Researcher: The target is nicotinamidase, with this sequence: MSTSTHPIDTPTHRALLIVDVQPTFCEGGSLPVAGGNDVAHAVASFASLHRDHYDTLVTTQDWHVDPGDHFSDEPDFVDSWPPHGVAGTEEAELHPALSELYPEVTVKKGMHAAAYSGFEAVDGDDRPLAAILREYEITDVDVVGLAESHCVKATALDAVREGLTVRVLTDLTAPVTPEQGEAARAELAAAGVQLIPSSQVAQEPSGQVPGGAPGKSSGKTVREGAGEG

The starting binder is a nanobody: QVQLQESGGGLVQAGGSLRLSCAASGSDSIFNIMGWYRQAPGKLRELVAAIDVRGIIKYADSVKGRFTISRDNAKNTVYLQMNSLKAEDTAVYYCNAIVGFMDDRIDYWGQGTQVTVSS

Backbone model:
């Protein structure tokens, strides 16, 4: 048996993982992150403009069905807090800015226990995110959403453990605090996650065949389709 | 860096009133919880009142009905209206502000303001 199994010309299949972009984690929500509403709008714009860069759009949501012992109507703010991300509430839905995206995959987590990573999430058929990504033959993921220091970090690290090539689009995230964000970025970089601005994705060719397939782009076509610049 | 600045302490006769203020500065983070603790000499610091970003409130039993906490989120400021003061309320009062989730929270503390209730 050869020990050198190099995948030659394996196509890149990329998903965008939109993590926990919910009103719960934005200004006005129950666990707000500063800049959360701006991230929601920036993610919506980015995903709409660059849909062709991705084979699959995936959203994750915190979705608490059984609130557990840490939720209380009379919290002590030490061991118990007010309910947040409760299934069926408006704040637990995807942020309204995402209402026109129509992602191919929606997964939910935290139904009966706390969960940070999108890889703890399942779809409506109880399929785990990792299995869904394997069905789509995903090799690469770009990760965005809330919060950079928590659920985004945990999702990106789990994606590395699944053997995916991982980028976090740093301008499409926000941390709970700047200090926790710096620590999360250091941890992500140490794990081999690329930390890039979304503008780098915008500069990448969409729809190109991986591996530099021979293509002639030197001529204009006979049709009127001039490239917009 | 976060700075919490208390004001409004002082000397007051029993039955009187004081209003404490605490303004937080130096952070773009959202303070999910703001509140007041107090510490009398020889005693442990104890919660007086806390209020979250949506206005959910906890009071210590010893101050219910006499103290009122409020906050102004636009100014990152928390207030404590203290009425019907008793000698037992004499303590240093500390402002507290919390960023983050329960187990990953970061607590910030003011330097404290003295409240002295004379009988």
């Amino acid at each position: 048996m050869s020990t050198s199994t190099h995948p030659i010309d394996t196509p890149t299949h990329r998903a965008l993982l939109i993590v926990d972009v919910q009103p719960t984690f934005c200004e006005g929500g129950s666990l707000p992150v500063a800049g959360g509403n701006d991230v929601a709008h920036a993610v919506a714009s980015f995903a709409s403009l660059h849909r062709d860069h991705y084979d699959t759009l995936v959203t994750t949501q915190d979705w608490h069905v059984d609130p557990g012992d840490h939720f209380s109507d009379e919290p002590d703010f030490v061991d118990s807090w007010p309910p947040h991300g409760v299934a069926g509430t408006e704040e637990a839905e995807l942020h309204p800015a995402l209402s026109e995206l129509y992602p191919e995959v929606t997964v939910k987590k935290g139904m009966h226990a706390a969960a940070y990573s999108g890889f703890e999430a399942v779809d409506g058929d109880d399929r785990p995110l990792a299995a869904i990504l394997r069905e789509y033959e995903i090799t690469d993921v770009d990760v965005v959403g809330l919060a950079e220091s928590h659920c985004v970090k945990a999702t990106a690290l789990d994606a590395v453990r699944e053997g995916l090539t991982v980028r976090v689009l740093t301008d499409l995230t926000a941390p709970v605090t700047p200090e926790q964000g710096e620590a999360a970025r250091a941890e992500l970089a140490a794990a081999g996650v690329q930390l890039i601005p979304s503008s780098q994705v915008a500069q990448e060719p969409s729809g190109q065949v991986p591996g530099g397939a021979p293509g002639k782009s030197s001529g204009k076509t006979v049709r009127e389709g001039a490239g917009e610049g | 860096q976060v700075q919490l600045q208390e004001s409004g302490g002082g000397l007051v006769q029993a039955g009187g009133s004081l209003r404490l203020s605490c303004a937080a500065s130096g952070s773009d983070s959202i303070f999910n919880i703001m509140g007041w603790y107090r510490q009398a000499p020889g005693k442990l610091r104890e919660l007086v009142a806390a209020i979250d970003v949506r206005g959910i409130i906890k009071y210590a039993d010893s101050v219910k009905g006499r103290f009122t906490i409020s906050r102004d989120n636009a100014k990152n400021t928390v207030y404590l209206q203290m009425n019907s003061l008793k000698a037992e309320d004499t303590a240093v009062y500390y402002c507290n502000a919390i960023v983050g989730f329960m187990d990953d929270r970061i607590d910030y503390w003011g330097q404290g303001t003295q409240v002295t209730v004379s009988s």

Where does it sit?

Modeller: On a site made mostly of loops. Every structure and outcome here is computed, and none is measured. Numbering is sequential along each chain, not by an antibody scheme. The binder's CDR1 lies along the target's Pro32 to Ala34 and reaches Val176, Phe77 and Trp81. CDR2 covers the target's Phe77, nearby prolines, Gly29 and Ser30, while CDR3 meets its Leu31, Trp81, His150 and Thr177. Each variant is built on, and compared with, the incumbent, the best design up to that point.

Researcher: What does D52V do in CDR2?

Modeller: It comes out far behind in the prediction. The binder's Asp52 rests against the target's Phe77, but with valine the complex cannot be placed reliably. A hydrophobic group might seem to suit an aromatic neighbour, yet aspartate may be supporting the loop's shape through its polar end.

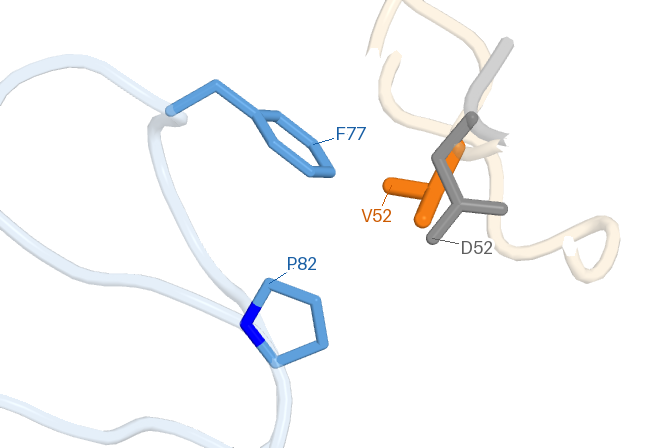
D52V beside the target's Phe77 and Pro82, with the old side chain gray, the new one orange and target residues blue. Dashes in these pictures mark polar contacts in a single prediction; only those that persist from model to model count as bonds in the text.

Researcher: And I106L, in CDR3?

Modeller: That comes out level. Both isomers only graze the target's Thr177 and Gln180, so moving the branch point probably matters little. The starting design remains the incumbent.

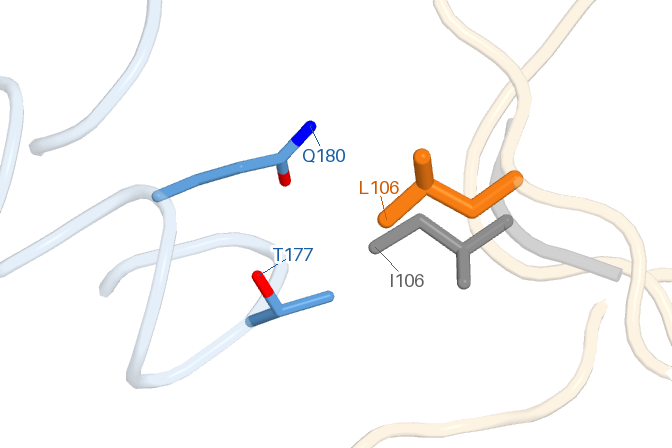
I106L near the target's Thr177 and Gln180.

Researcher: How does R54S fare in CDR2?

Modeller: The prediction puts it behind. The binder's long Arg54 lies against the target's Gly29 and Ser30, which serine scarcely reaches. The binder's Asp104 and Ile106 gain packing with the target's His150 and Gln180, apparently too little to compensate.

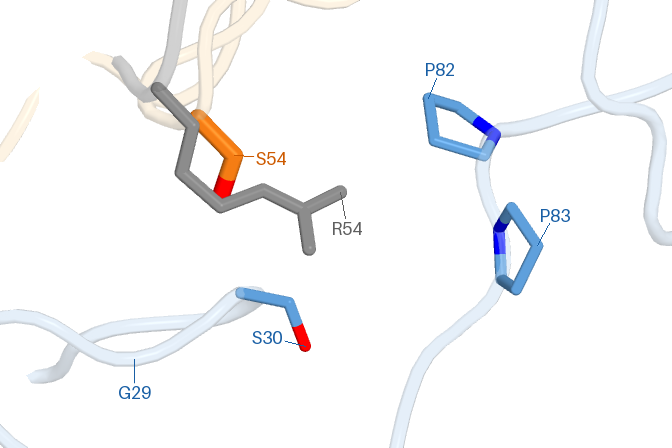
R54S with the target's Gly29, Ser30, Pro82 and Pro83.

Researcher: What about F101V in CDR3?

Modeller: It finishes about even and is not kept. The binder's Phe101 sits against the target's Leu31; valine keeps that contact and adds the target's Trp81. In this setting, a smaller hydrophobic group seems to serve as well as the ring.

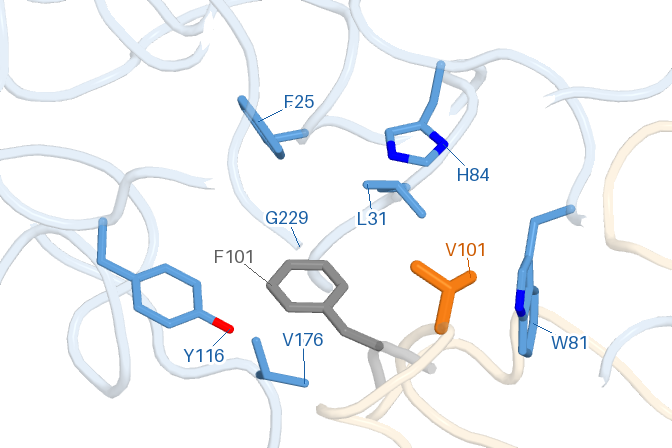
F101V among target residues including Phe25, Leu31 and Trp81.

Researcher: Take I30M/V53N, spanning CDR1 and CDR2.

Modeller: The pair comes out level, so the incumbent stays. Like the isoleucine it replaces, Met30 covers the target's Pro32, Val33 and Ala34, and it also reaches Glu27. Asn53 retains valine's contact with the target's Pro32 and hydrogen-bonds to its Gly29 backbone. The binder's Ile98 also meets the target's Trp81. These additions bring no net benefit, though one change could mask the other.

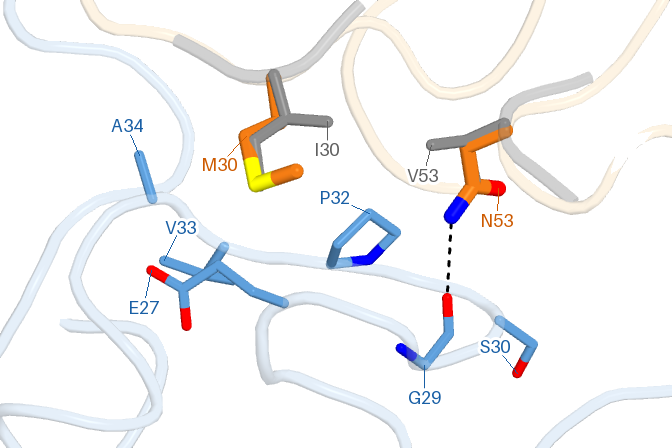
I30M/V53N with the target's Glu27, Gly29, Ser30 and Pro32 to Ala34.

Researcher: What happens with R54H?

Modeller: This variant falls far behind in the prediction. Arginine's contact with the target's Gly29 and Ser30 gives way to a complex too uncertain to interpret. Since serine also trails, arginine's reach or charge may matter, but the contacts cannot say why histidine costs more.

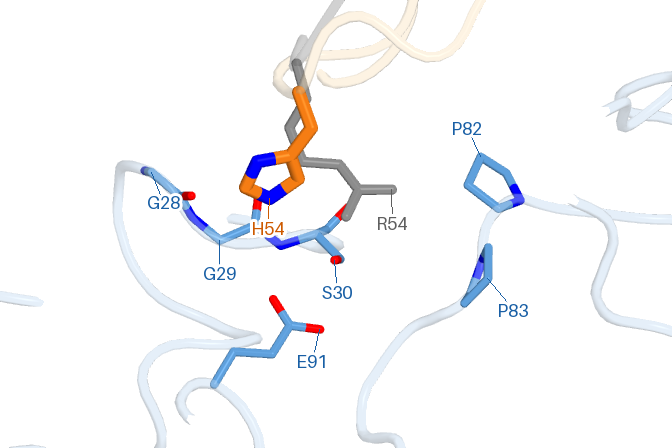
R54H near the target's Gly28 to Ser30, Pro82 and Pro83.

Researcher: And S29V/I106Y, in CDR1 and CDR3?

Modeller: Together they come out even, and neither is kept. The binder's Ser29 hydrogen-bonds to the backbone of the target's Val176; valine has no hydroxyl and leans on the target's Thr177 instead. Tyr106 loses isoleucine's faint touch on the target's Thr177 and Gln180 and finds no lasting partner. The trade at position 29 may be roughly neutral.

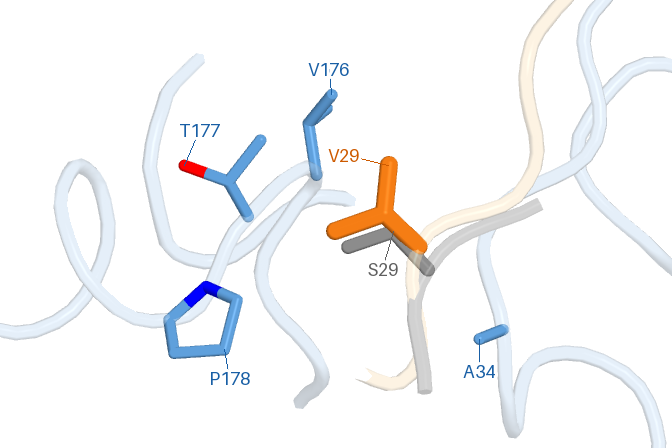
S29V beside the target's Val176, Thr177 and Pro178.

Researcher: Where does I57T, in CDR2, end up?

Modeller: Ahead in the prediction, making it the new incumbent. Isoleucine and threonine alike only brush the target's Phe77, although elsewhere the binder's Met102 gains contact with the target's Asp79. A smaller, polar residue may suit this peripheral spot, but its own contacts do not explain the gain.

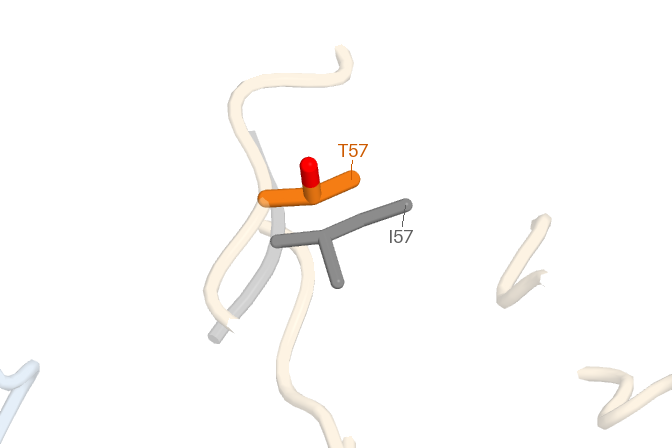
I57T, with no target residue close enough to be drawn.

Researcher: What comes of S29R/R105K, in CDR1 and CDR3?

Modeller: The pair comes out ahead, and both changes are carried forward. Arg29 gives up serine's bond to the target's Val176 backbone, lies along its Thr177 and forms a salt bridge with its Glu179. At binder position 105, arginine's hydrogen bond to the target's Phe77 backbone is replaced by lysine resting on Trp81. The binder's Asp28 also settles against the target's Pro178. Charge pairing is a plausible benefit, but this variant cannot divide the credit.

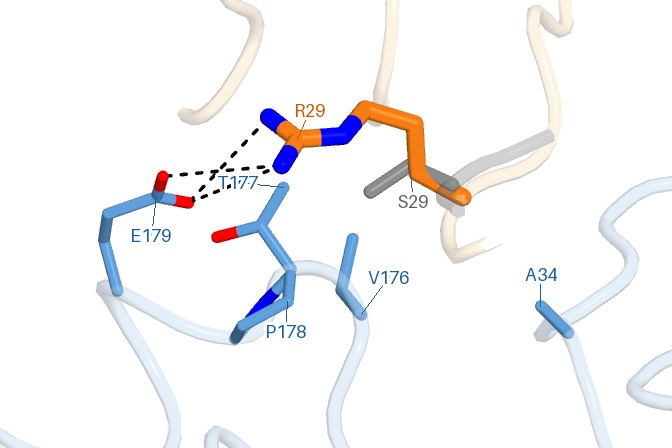
S29R with the target's Val176, Thr177, Pro178 and Glu179.

Researcher: How about V53L?

Modeller: It comes out behind. In the incumbent, the binder's Val53 touches the target's Ser30 and Pro32. Leucine keeps only Pro32, and the binder's Arg54 loses its packing with Ser30 too. The longer side chain may displace CDR2, a cost not recovered by new packing of the binder's Asp104 and Ile106 against the target's His150 and Gln180.

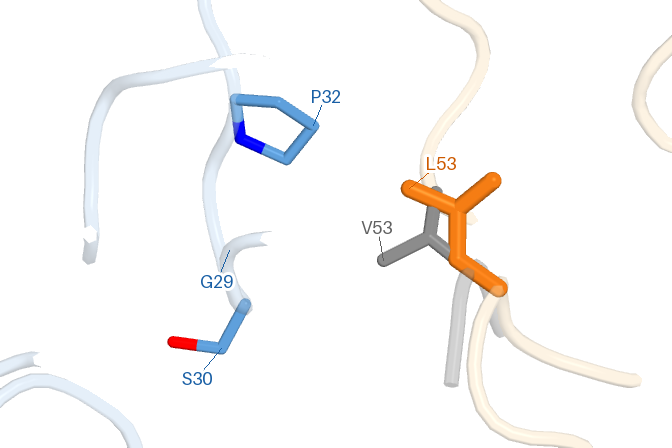
V53L beside the target's Gly29, Ser30 and Pro32.

Researcher: What does R29L do?

Modeller: The prediction places it behind the incumbent. Leucine still meets the target's Thr177 but cannot form the salt bridge to Glu179. The binder's Asp28 and Ile30 also lose the target's Pro178 and Val33, respectively, while its Phe101 gains Phe25. This single change supports a role for Arg29, probably in anchoring CDR1 through the charge pair.

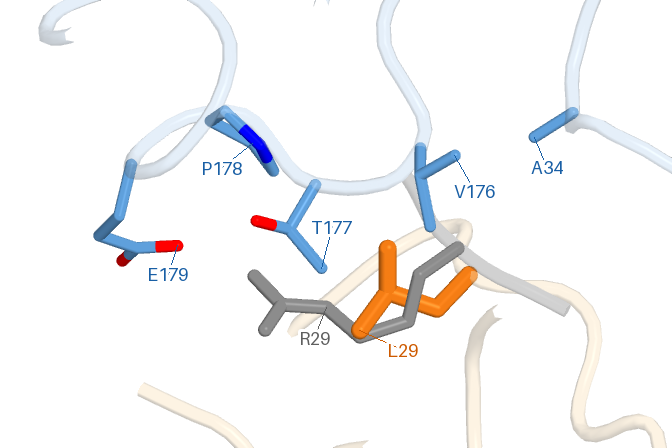
R29L with the target's Thr177, Pro178 and Glu179.

Researcher: And its neighbour, D28Y?

Modeller: That variant comes out behind. Aspartate and tyrosine both lie against the target's Pro178, and the binder's Asp104 gains packing with the target's His150. Aromatic rings often suit proline, but that does not help here, and the contacts leave the setback unexplained.

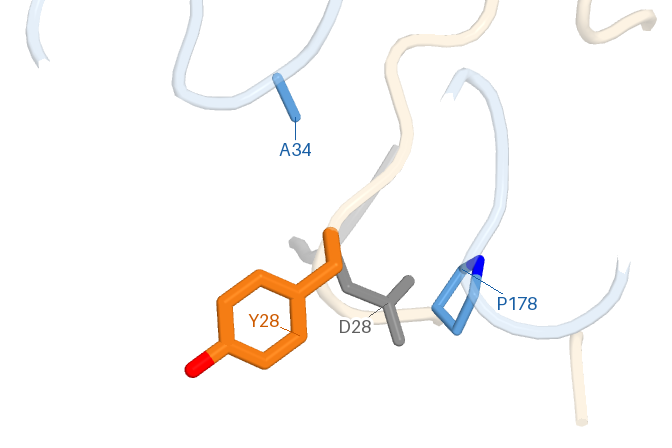
D28Y near the target's Ala34 and Pro178.

Researcher: How does R29K/V53I compare?

Modeller: It lands far behind in the prediction. The incumbent's Arg29 engages the target's Thr177 and Glu179, and its Val53 meets Ser30 and Pro32, but the variant has no dependable modelled placement. Lysine keeps the charge without arginine's broad hydrogen-bonding end, and isoleucine adds bulk where leucine trails. Either or both could be responsible.

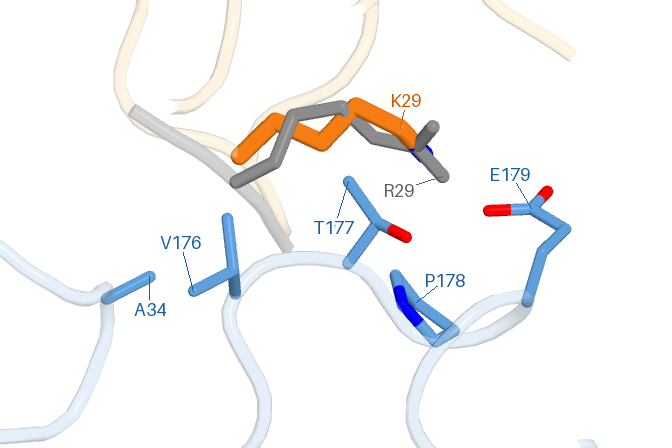
R29K beside the target's Thr177, Pro178 and Glu179.

Researcher: What about S27K in CDR1?

Modeller: It comes out level and is not adopted. Serine and lysine each make only glancing contact with the target's Ala34, so the added charge appears to find no partner.

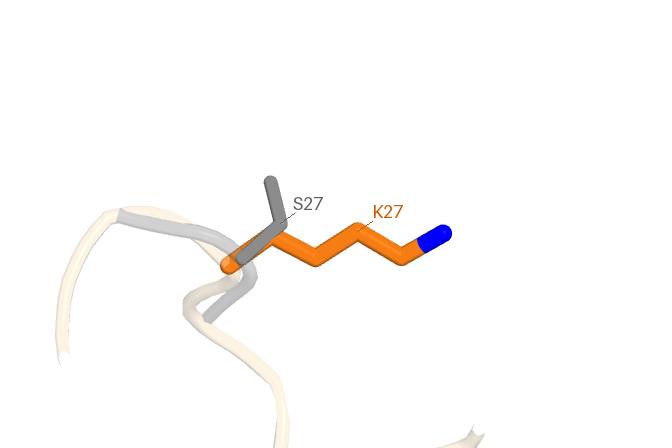
S27K, with no target residue within drawing range.

Researcher: And G100M in CDR3?

Modeller: This one comes out ahead in the prediction and becomes the incumbent. Glycine, lacking a side chain, hardly reaches the target's Leu31, Trp81 and Val176, whereas methionine nestles against Leu31 and Trp81. The binder's Phe101 trades the target's Leu31 for Phe25, Val33 and Ala147. The binder's Arg54 loses a hydrogen bond to the target's Pro83 backbone, and its Met102 loses the target's His70. Filling a hydrophobic gap and reseating the adjacent ring probably outweigh those losses.

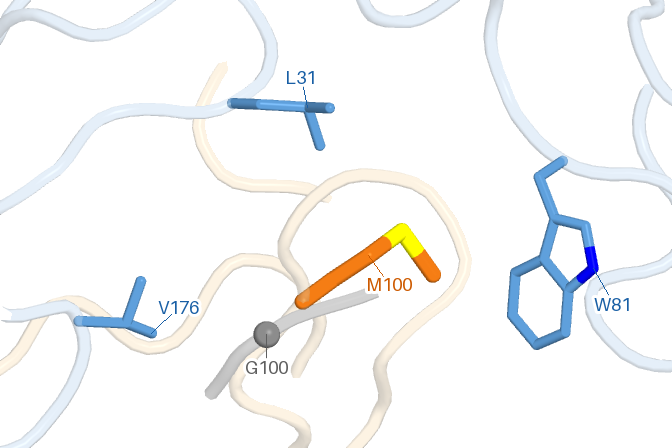
G100M with the target's Leu31, Trp81 and Val176.

Researcher: What is the result of I30L?

Modeller: It comes out behind. Both residues cover the target's Pro32, Val33 and Ala34, so the partners offer no explanation. Leucine's branching may fit less well, although the earlier paired variant with methionine suggests isoleucine is not the only workable shape.

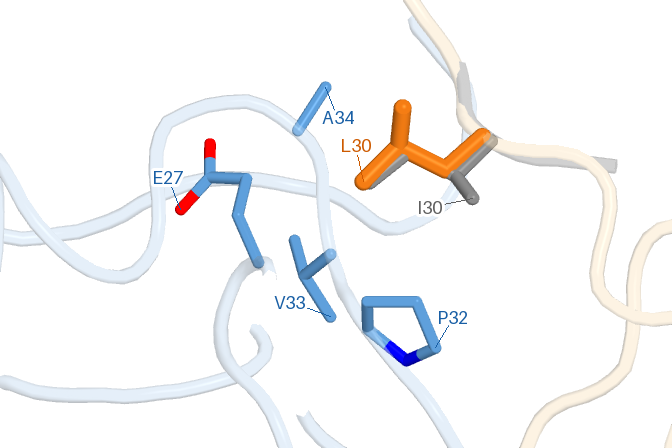
I30L against the target's Glu27, Pro32, Val33 and Ala34.

Researcher: And I33V in CDR1?

Modeller: The prediction has it level, leaving the incumbent in place. Valine, like isoleucine, sits against the target's Phe77 and Trp81, so the extra carbon seems dispensable.

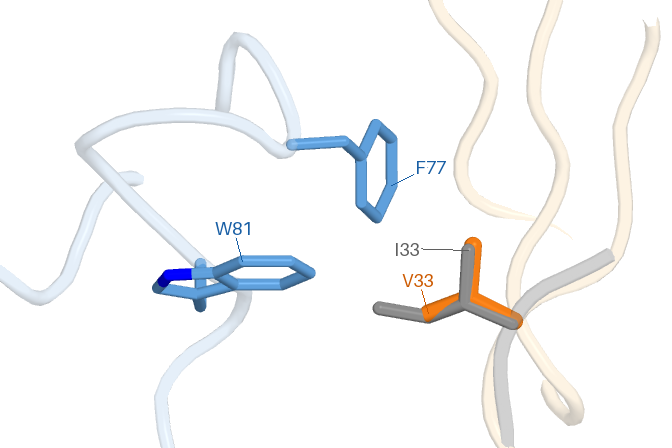
I33V beside the target's Phe77 and Trp81.

Researcher: Which design is best overall?

Modeller: The one carrying S29R/I57T/G100M/R105K. It comes out far ahead of the start, with a confidently predicted interface: QVQLQESGGGLVQAGGSLRLSCAASGSDRIFNIMGWYRQAPGKLRELVAAIDVRGITKYADSVKGRFTISRDNAKNTVYLQMNSLKAEDTAVYYCNAIVMFMDDKIDYWGQGTQVTVSS

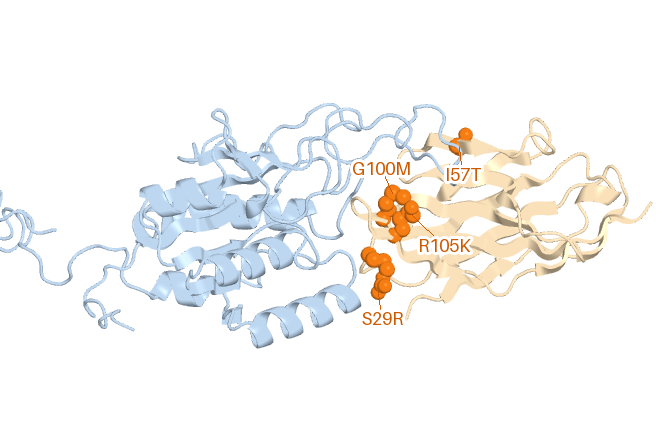
The final complex, with the target pale blue, the binder pale orange and side chains that differ from the start as orange spheres.

Researcher: What does this target want from a binder?

Modeller: The predictions favor hydrophobic coverage of its loops, flanked by polar contacts. The target's Phe77 is surrounded by the binder's Ile33, Ala50, Asp52 and Lys58, and its Trp81 by Ile33, Ile98, Met100 and Lys105. Methionine at binder position 100 is preferred to glycine, and also covers the target's Leu31. The binder's Phe101 and Met102 both reach the target's Phe25 and Cys151. Its Asp103 hydrogen-bonds to the target's Tyr116 and its Asp104 to His150 and Gln180, though those aspartates and Met102 are never varied.

On the binder's other loops, the predictions favor Arg29 facing the target's Glu179, Ile30 over Pro32 to Ala34, compact Val53 at Pro32 and long Arg54 along Gly29 and Ser30, with Asp52 retained and threonine at 57. Binder positions 27 and 106 appear tolerant, and valine suffices at 33. The changes to avoid are valine at 52, serine or histidine at 54, tyrosine at 28, leucine at 29, 30 or 53, and the R29K/V53I pair.